A nanobody against an AraC-type arabinose-binding/dimerisation domain

The surface covered by the nanobody combined a set of strands, bearing both charged and hydrophobic side chains, with a short helical segment and loops rich in acidic residues. It belonged to an AraC-type arabinose-binding/dimerisation domain-containing protein from unclassified Betaproteobacteria.

Target sequence: MDNDLKIVRREQSARSRQHRGVLTQVIFECDALEVLRTEMDAGSAFDSLEFGDFSAVHFVIGGTPVFRTQHQSADLMPGDSIIFNDERPYTILNGAPSRSVILSILFKTFVTETRA

Starting nanobody: QVQLVESGGGLVQAGGSLRLSCAASGRTSSIAYMGWFRQAPGKEREFVAAISRSRGRTYYADSVKGRFTISRDNAKNTVYLQMNSLKPEDTAVYYCAAKRGALFDVTTAEAYDYWGQGTQVTVSS

Predicted complex (target, then binder):
Amino acid sequence: MDNDLKIVRREQSARSRQHRGVLTQVIFECDALEVLRTEMDAGSAFDSLEFGDFSAVHFVIGGTPVFRTQHQSADLMPGDSIIFNDERPYTILNGAPSRSVILSILFKTFVTETRA
Amino acid sequence: QVQLVESGGGLVQAGGSLRLSCAASGRTSSIAYMGWFRQAPGKEREFVAAISRSRGRTYYADSVKGRFTISRDNAKNTVYLQMNSLKPEDTAVYYCAAKRGALFDVTTAEAYDYWGQGTQVTVSS
């Protein structure tokens, strides 16, 4: 059994939440991190506070969401990614008429850059 | 496997203070939050406070805001609950709890994976 392929189907979700047009599914979890698939309906928004204060990497799989902080706004396309290692809040907004899909990695422990 | 051990409970007069400690051992790298719940006789277990293991964001029940402070010492895998201005209605068994999942449900007891045995806090008037 150790080498068995593990398949997580889109419809199979042990831990998921649907709220205000945003479906978030935990597709992998280990001691260090969680991997999430987030599907965003048109007009929906996802606040970083829903991720807590954990560092995150977000990858746009589909759609054209907008990443927004107090000081920045960036239009994203499939293939783009956001690396966020900061406690300041941000929002991911799907202002497009089509669904956006985002893959996210949340790091459960504080990630501190090492400076040489 | 994570084990949680509470300490610091006891009897105190109204208006007094206590400091609870919870030491975590075992596979602590898997924990995203540590927190405190309490249960008075005949009542459901209720959320008191929690703190993230990442950057230390804190969460409090409305009934304890301004009186209780949660803090942590990550080097010791320990969280603390400083309880000030105690009232008789704070009398309960206080449980330390740890949550593996980072996403949602910080105040929901059912989302916590590991629990201590509890420590009694009694506030006399």

All structures and effects on binding were computed predictions, not measurements. Numbering is sequential along each chain and follows no antibody scheme.

Initially, the binder's CDR1 lay against target D31 and F54, its CDR2 surrounded target D53, and its CDR3 reached across the strands. Each step made replacements in the parent, the best binder so far.

1. A32E + G101S replaced a CDR1 alanine resting on target F54 and a CDR3 glycine that grazed target R15, E29 and E34. With this pair, predicted affinity fell sharply, and the parent stayed. The variant could not be placed reliably. Crowding or an unwelcome charge may have contributed, but neither replacement could be singled out.

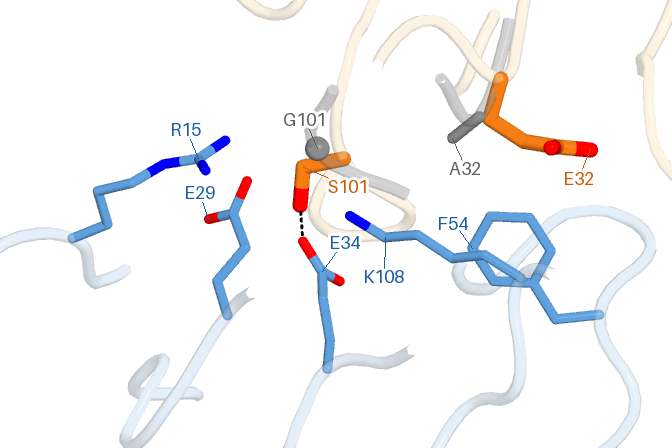
A32E + G101S near target R15, E29, E34 and F54, with old side chains gray, new ones orange and target residues blue. Dashes in these pictures mark polar contacts in a single prediction; some don't hold up in repeat predictions, and the text doesn't count them.

2. S52A + R55G altered CDR2, where both residues hydrogen-bonded to target D53. The arginine also bonded to target S55 and N85 and lay against D86, E87 and F110. Per the model, the pair probably impaired recognition severely, and it was discarded. No dependable binding geometry emerged, plausibly because this polar network had been stripped.

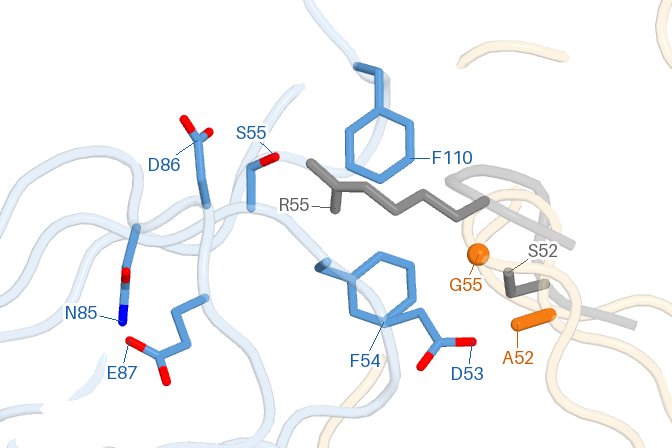
S52A + R55G near target D53, S55, N85, D86 and E87.

3. S54I replaced a CDR2 serine lying against target F54. The change seemed to hurt predicted binding and was not kept. The complex became uncertain, leaving no contacts to explain the loss. Isoleucine branches close to the backbone and lacks a hydroxyl, and either feature may have suited this loop poorly.

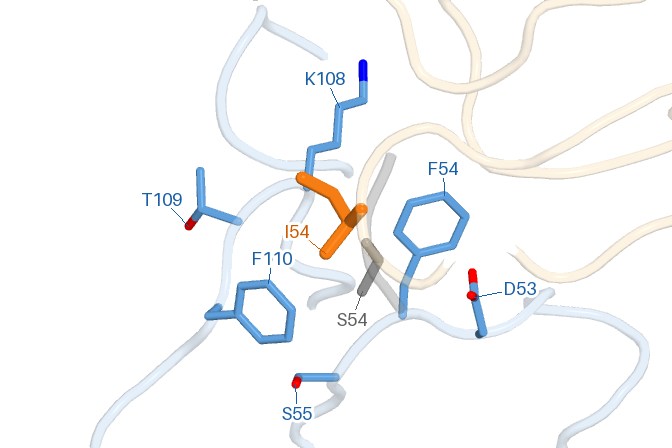
S54I near target D53, F54 and F110.

4. S29K + L103Y replaced a CDR1 serine hydrogen-bonded to target D31 and a CDR3 leucine nestled against target L36 and F51. The variant was a keeper, predicted to bind better, and became the parent. Binder Y103 retained the leucine's partners, added target R17, T24 and E50, and hydrogen-bonded to T24. Binder K29 only brushed target D31 and T109, while binder R55 lost target F110. A ring with a polar tip seemed suited to this mixed patch, although tyrosine's contribution was not isolated.

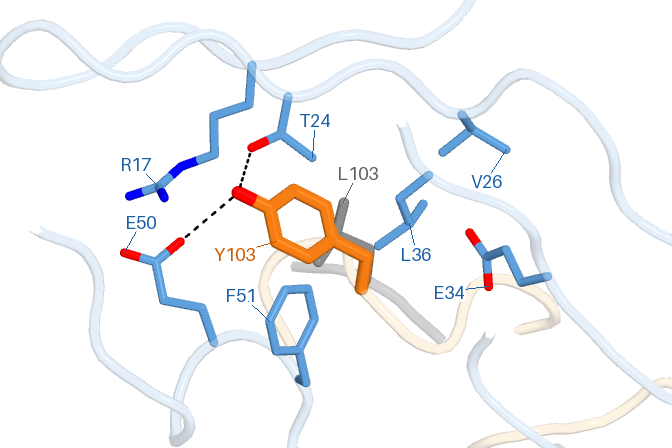
L103Y among target R17, T24, L36, E50 and F51.

5. F104N removed a CDR3 ring that had initially touched target R17 but had no consistent partner in this parent. Modelled affinity fell, and phenylalanine stayed. The asparagine hydrogen-bonded to the backbone of target L49 and E50, and binder K29 and A102 gained packing, but binder Y103 no longer rested on target T24. The new bonds may have drawn the loop into a less favorable position.

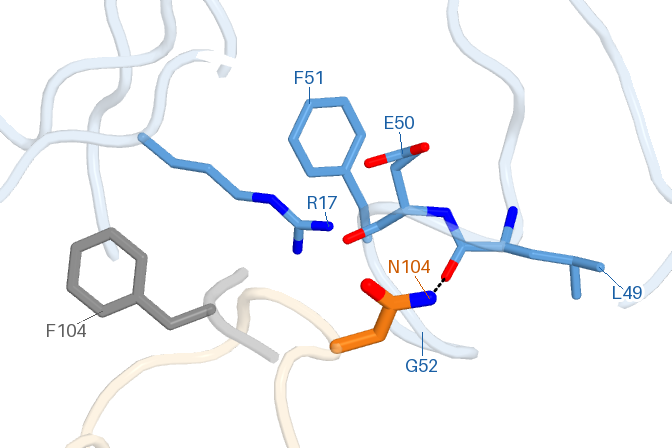
F104N near target R17, L49 and E50, with the old binder laid onto the new pose.

6. R55G, alone this time, removed the side chain spanning target D53, S55 and N85 through E87. Per the model, recognition probably suffered greatly, so arginine was retained. No reliable complex emerged. The likely cost was a long, positive hydrogen-bond donor beside acidic loops, perhaps compounded by glycine's flexibility.

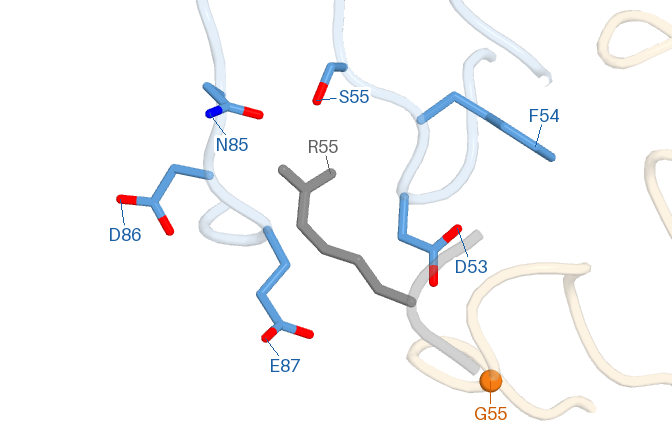
R55G near target D53, S55, N85 and E87, with the variant laid onto the earlier design's pose.

7. S52A, also alone, deleted the hydroxyl that bonded to target D53. The change seemed to hurt predicted binding badly and was rejected. The binder had no well-defined placement, suggesting that this one small group helped seat the aspartate within CDR2.

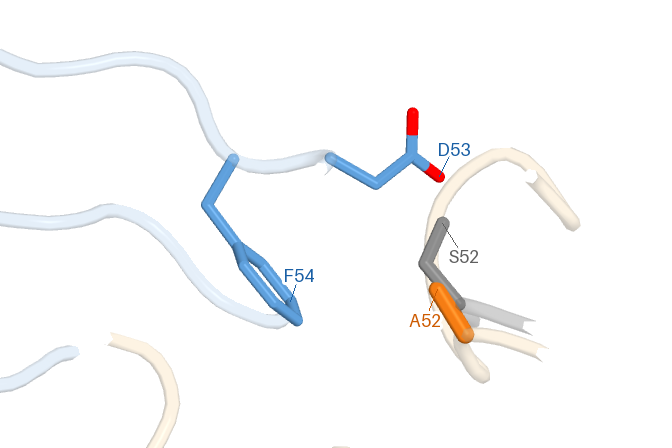
S52A beside target D53 and F54.

8. A32M + D105Y replaced the alanine against target F54 and a CDR3 aspartate with no regular target partner. The variant was dropped, as it was predicted to bind far worse. Its position on the target was unresolved. Both larger residues at binder position 32 had now accompanied heavy losses, hinting at limited room, though neither was tested alone.

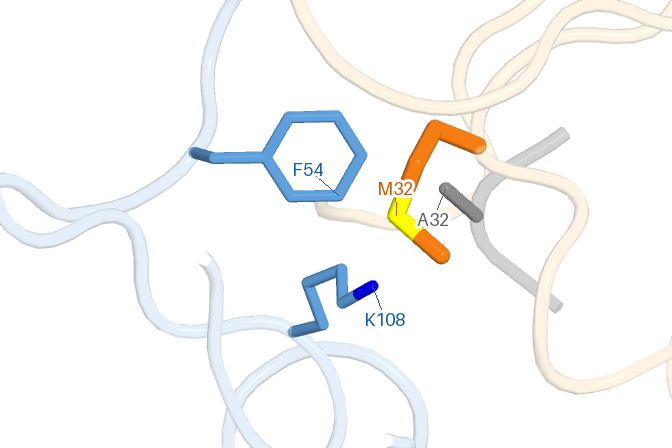
A32M beside target F54 and K108.

9. S30G trimmed a CDR1 serine that touched target D31 and bonded through its backbone to target K108. Predicted affinity rose, and the variant became the parent. Glycine preserved the backbone bond, while target D31 gained packing from binder K29 and a salt bridge from binder R100. Removing the side chain probably gave these positive residues better access to the aspartate.

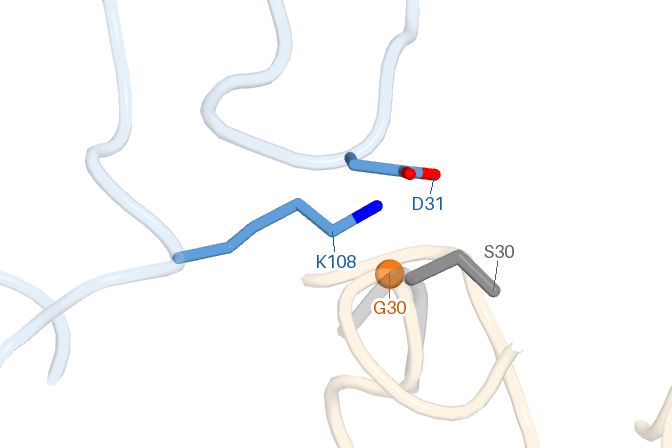
S30G beside target D31 and K108.

10. S54Y + A102L enlarged two residues touching target F54. The serine also bonded to the backbone of target D53, while the CDR3 alanine touched target L106 and bonded through its backbone to E34. Per the model, the pair probably impaired recognition severely, and the parent stood. Tyrosine lost the D53 bond but reached target T109 and F110, and leucine added packing against target E34 and K108. These extra contacts may have reflected crowding rather than better fit.

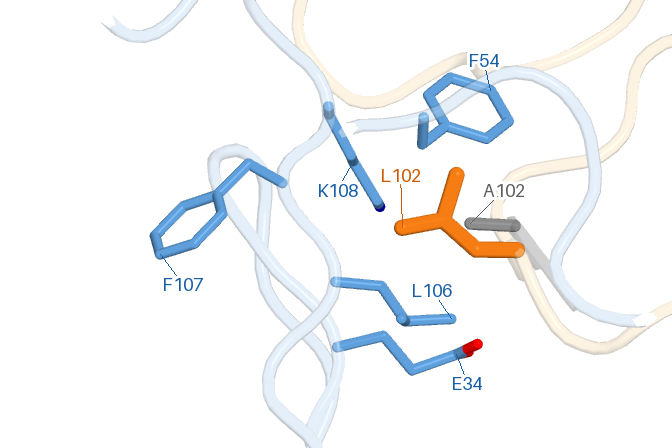
A102L among target E34, F54, L106 and K108.

11. Y103R + F104L removed adjacent CDR3 rings. In this parent the tyrosine lay on target V26 and L36, and the phenylalanine on target R17 and E50. The change seemed to hurt modelled binding greatly and was abandoned. Leucine kept a backbone bond to target E50 but exchanged R17 for L49, and binder S54 lost its bond to target D53. The arginine sat near target R17, so repulsion plausibly added to the loss of aromatic packing.

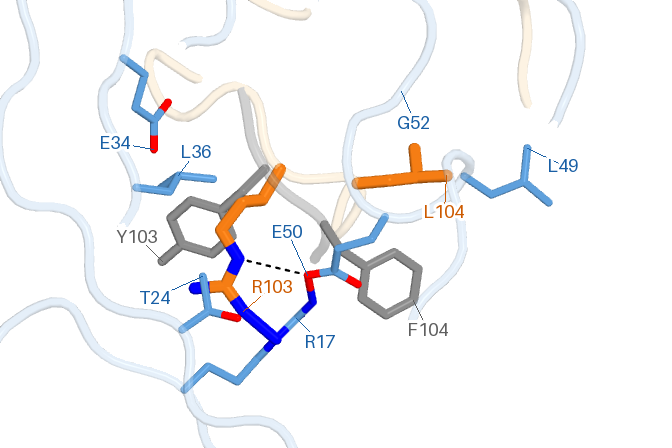
Y103R + F104L near target R17, L36, L49 and E50.

12. S54Y + D113E again replaced the serine beside target D53 and F54, now with a CDR3 aspartate that made no lasting target contact. The variant brought no clear predicted gain or loss and was not adopted. Tyrosine spread over target D53 through S55 and K108 through F110, bonding to S55, while the glutamate found no partner. Tyrosine thus appeared tolerable, which cast suspicion on A102L in step 10 without proving it responsible.

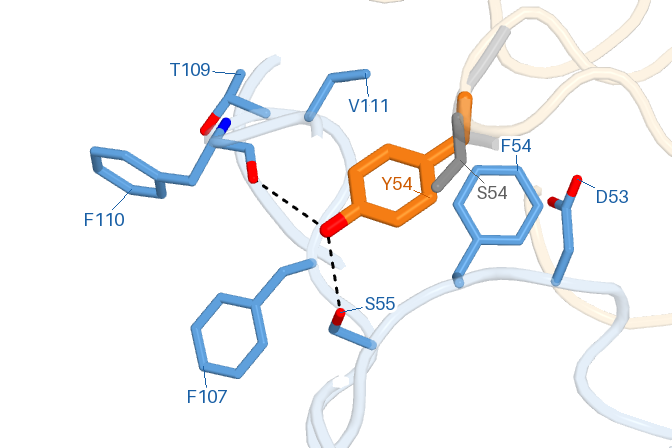
S54Y among target D53, F54, S55, T109 and F110.

13. Y59N + Y103E replaced a CDR2 tyrosine that skimmed target G52 and the CDR3 tyrosine on target V26 and L36. Computed affinity fell, and both tyrosines stayed. The asparagine made no stable contact, while the glutamate formed a salt bridge with target R15 but approached the like charge of target E34. Packing also shifted elsewhere. The bridge perhaps could not repay the repulsion and lost hydrophobic contact.

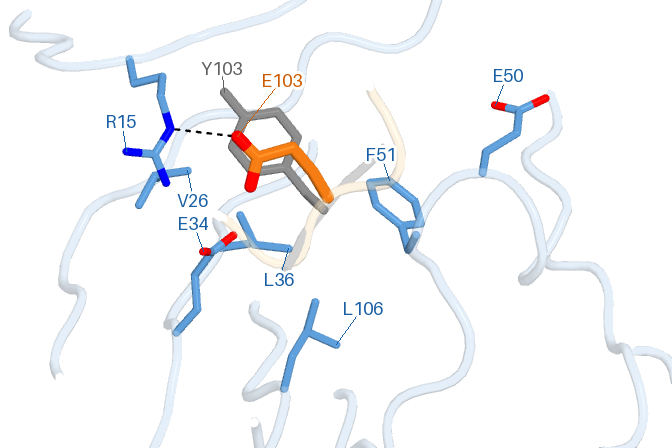
Y103E near target R15, V26, E34 and L36.

14. R53K + F104Y replaced a CDR2 arginine without a steady target partner and the phenylalanine on target R17 and E50. Per the model, the pair probably enhanced recognition, and it was carried forward. The lysine likewise had no partner, while tyrosine kept target R17 but gave up the packing and backbone bond with E50. These contacts did not explain the gain.

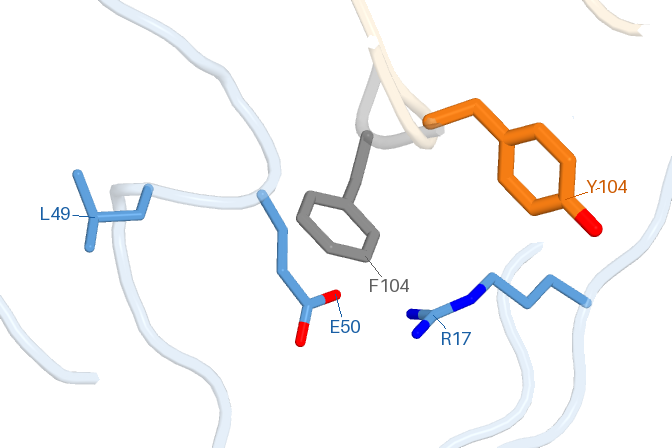
F104Y beside target R17, L49 and E50.

15. R100Y replaced a CDR3 arginine that formed salt bridges with target E29 and D31, close to the positive target K108. The change seemed to do little to predicted binding, so the parent remained. Tyrosine packed against target E29 and C30, hydrogen-bonded to D31 and the C30 backbone, and preserved a backbone bond to K108. New bonds and relief from repulsion may have balanced the lost bridges.

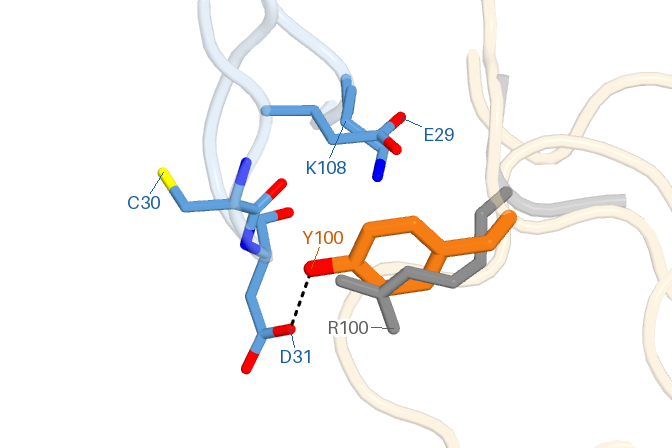
R100Y among target E29, C30, D31 and K108.

16. G30I + G56I replaced glycines in CDR1 and CDR2 whose backbones bonded to target K108 and D53, respectively. The variant was dropped, with far weaker binding expected. It adopted no trustworthy orientation. Branched side chains may have obstructed close approach or distorted either loop.

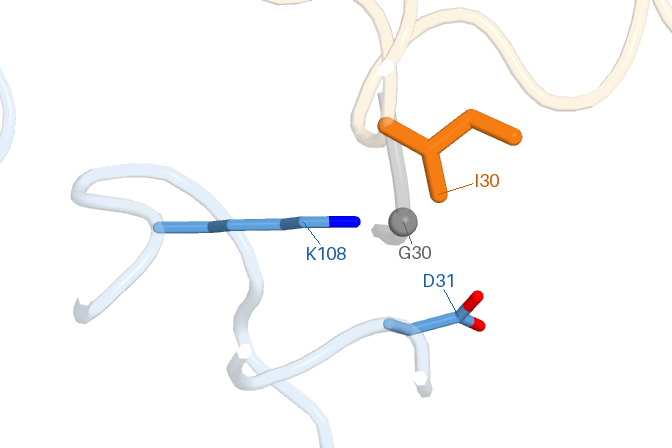
G30I beside target D31 and K108.

17. Y59H + Y104Q replaced the tyrosine grazing target G52 and the one resting on target R17. Predicted affinity fell, and the parent was retained. Histidine found no steady partner, and glutamine made a backbone bond to target E50. Binder Y103 gained target F46, while binder R55 lost target F110. Aromatic rings pair well with arginine, so losing the ring beside R17 was a plausible but unisolated cause.

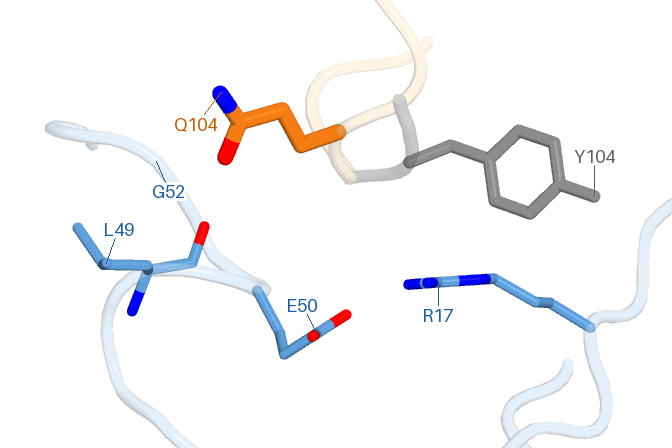
Y104Q near target R17, L49 and E50.

The best design came from step 14 and carried S29K + S30G + R53K + L103Y + F104Y. Its interface was modelled with confidence, and it was predicted to bind far better than the starting nanobody.

Final nanobody: QVQLVESGGGLVQAGGSLRLSCAASGRTKGIAYMGWFRQAPGKEREFVAAISKSRGRTYYADSVKGRFTISRDNAKNTVYLQMNSLKPEDTAVYYCAAKRGAYYDVTTAEAYDYWGQGTQVTVSS

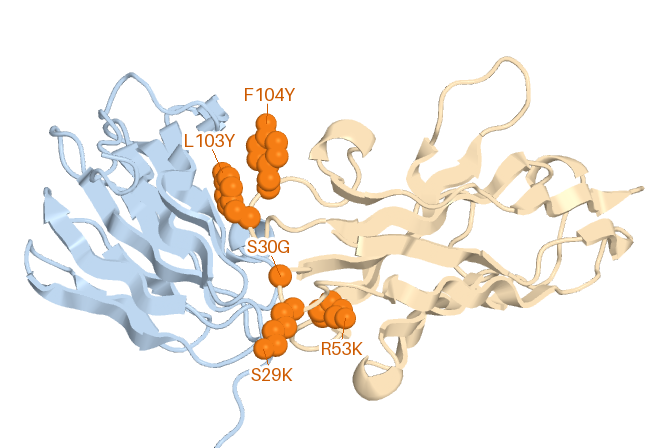
The final complex, with the target pale blue, the binder pale orange and side chains that differ from the start as orange spheres.

The predictions favored a binder that held target D53 with the S52 hydroxyl and the backbone of CDR2 residues 55 to 57, while its R55 reached toward target N85 through E87. Removing either side chain alone was very costly. In CDR1 they favored glycine at position 30, which apparently opened target D31 to binder K29 and R100. In CDR3 they favored aromatic rings, with tyrosine at 103 over target T24, L36 and F51 and tyrosine at 104 against target R17.

Tyrosine was tolerated without benefit at binder positions 54 and 100. The predictions disfavored isoleucine at 54 and asparagine at 104. On the weaker evidence of paired replacements, they also argued against charge at 103, other nonaromatic residues at 104, and added bulk at 30, 32, 56 and 102.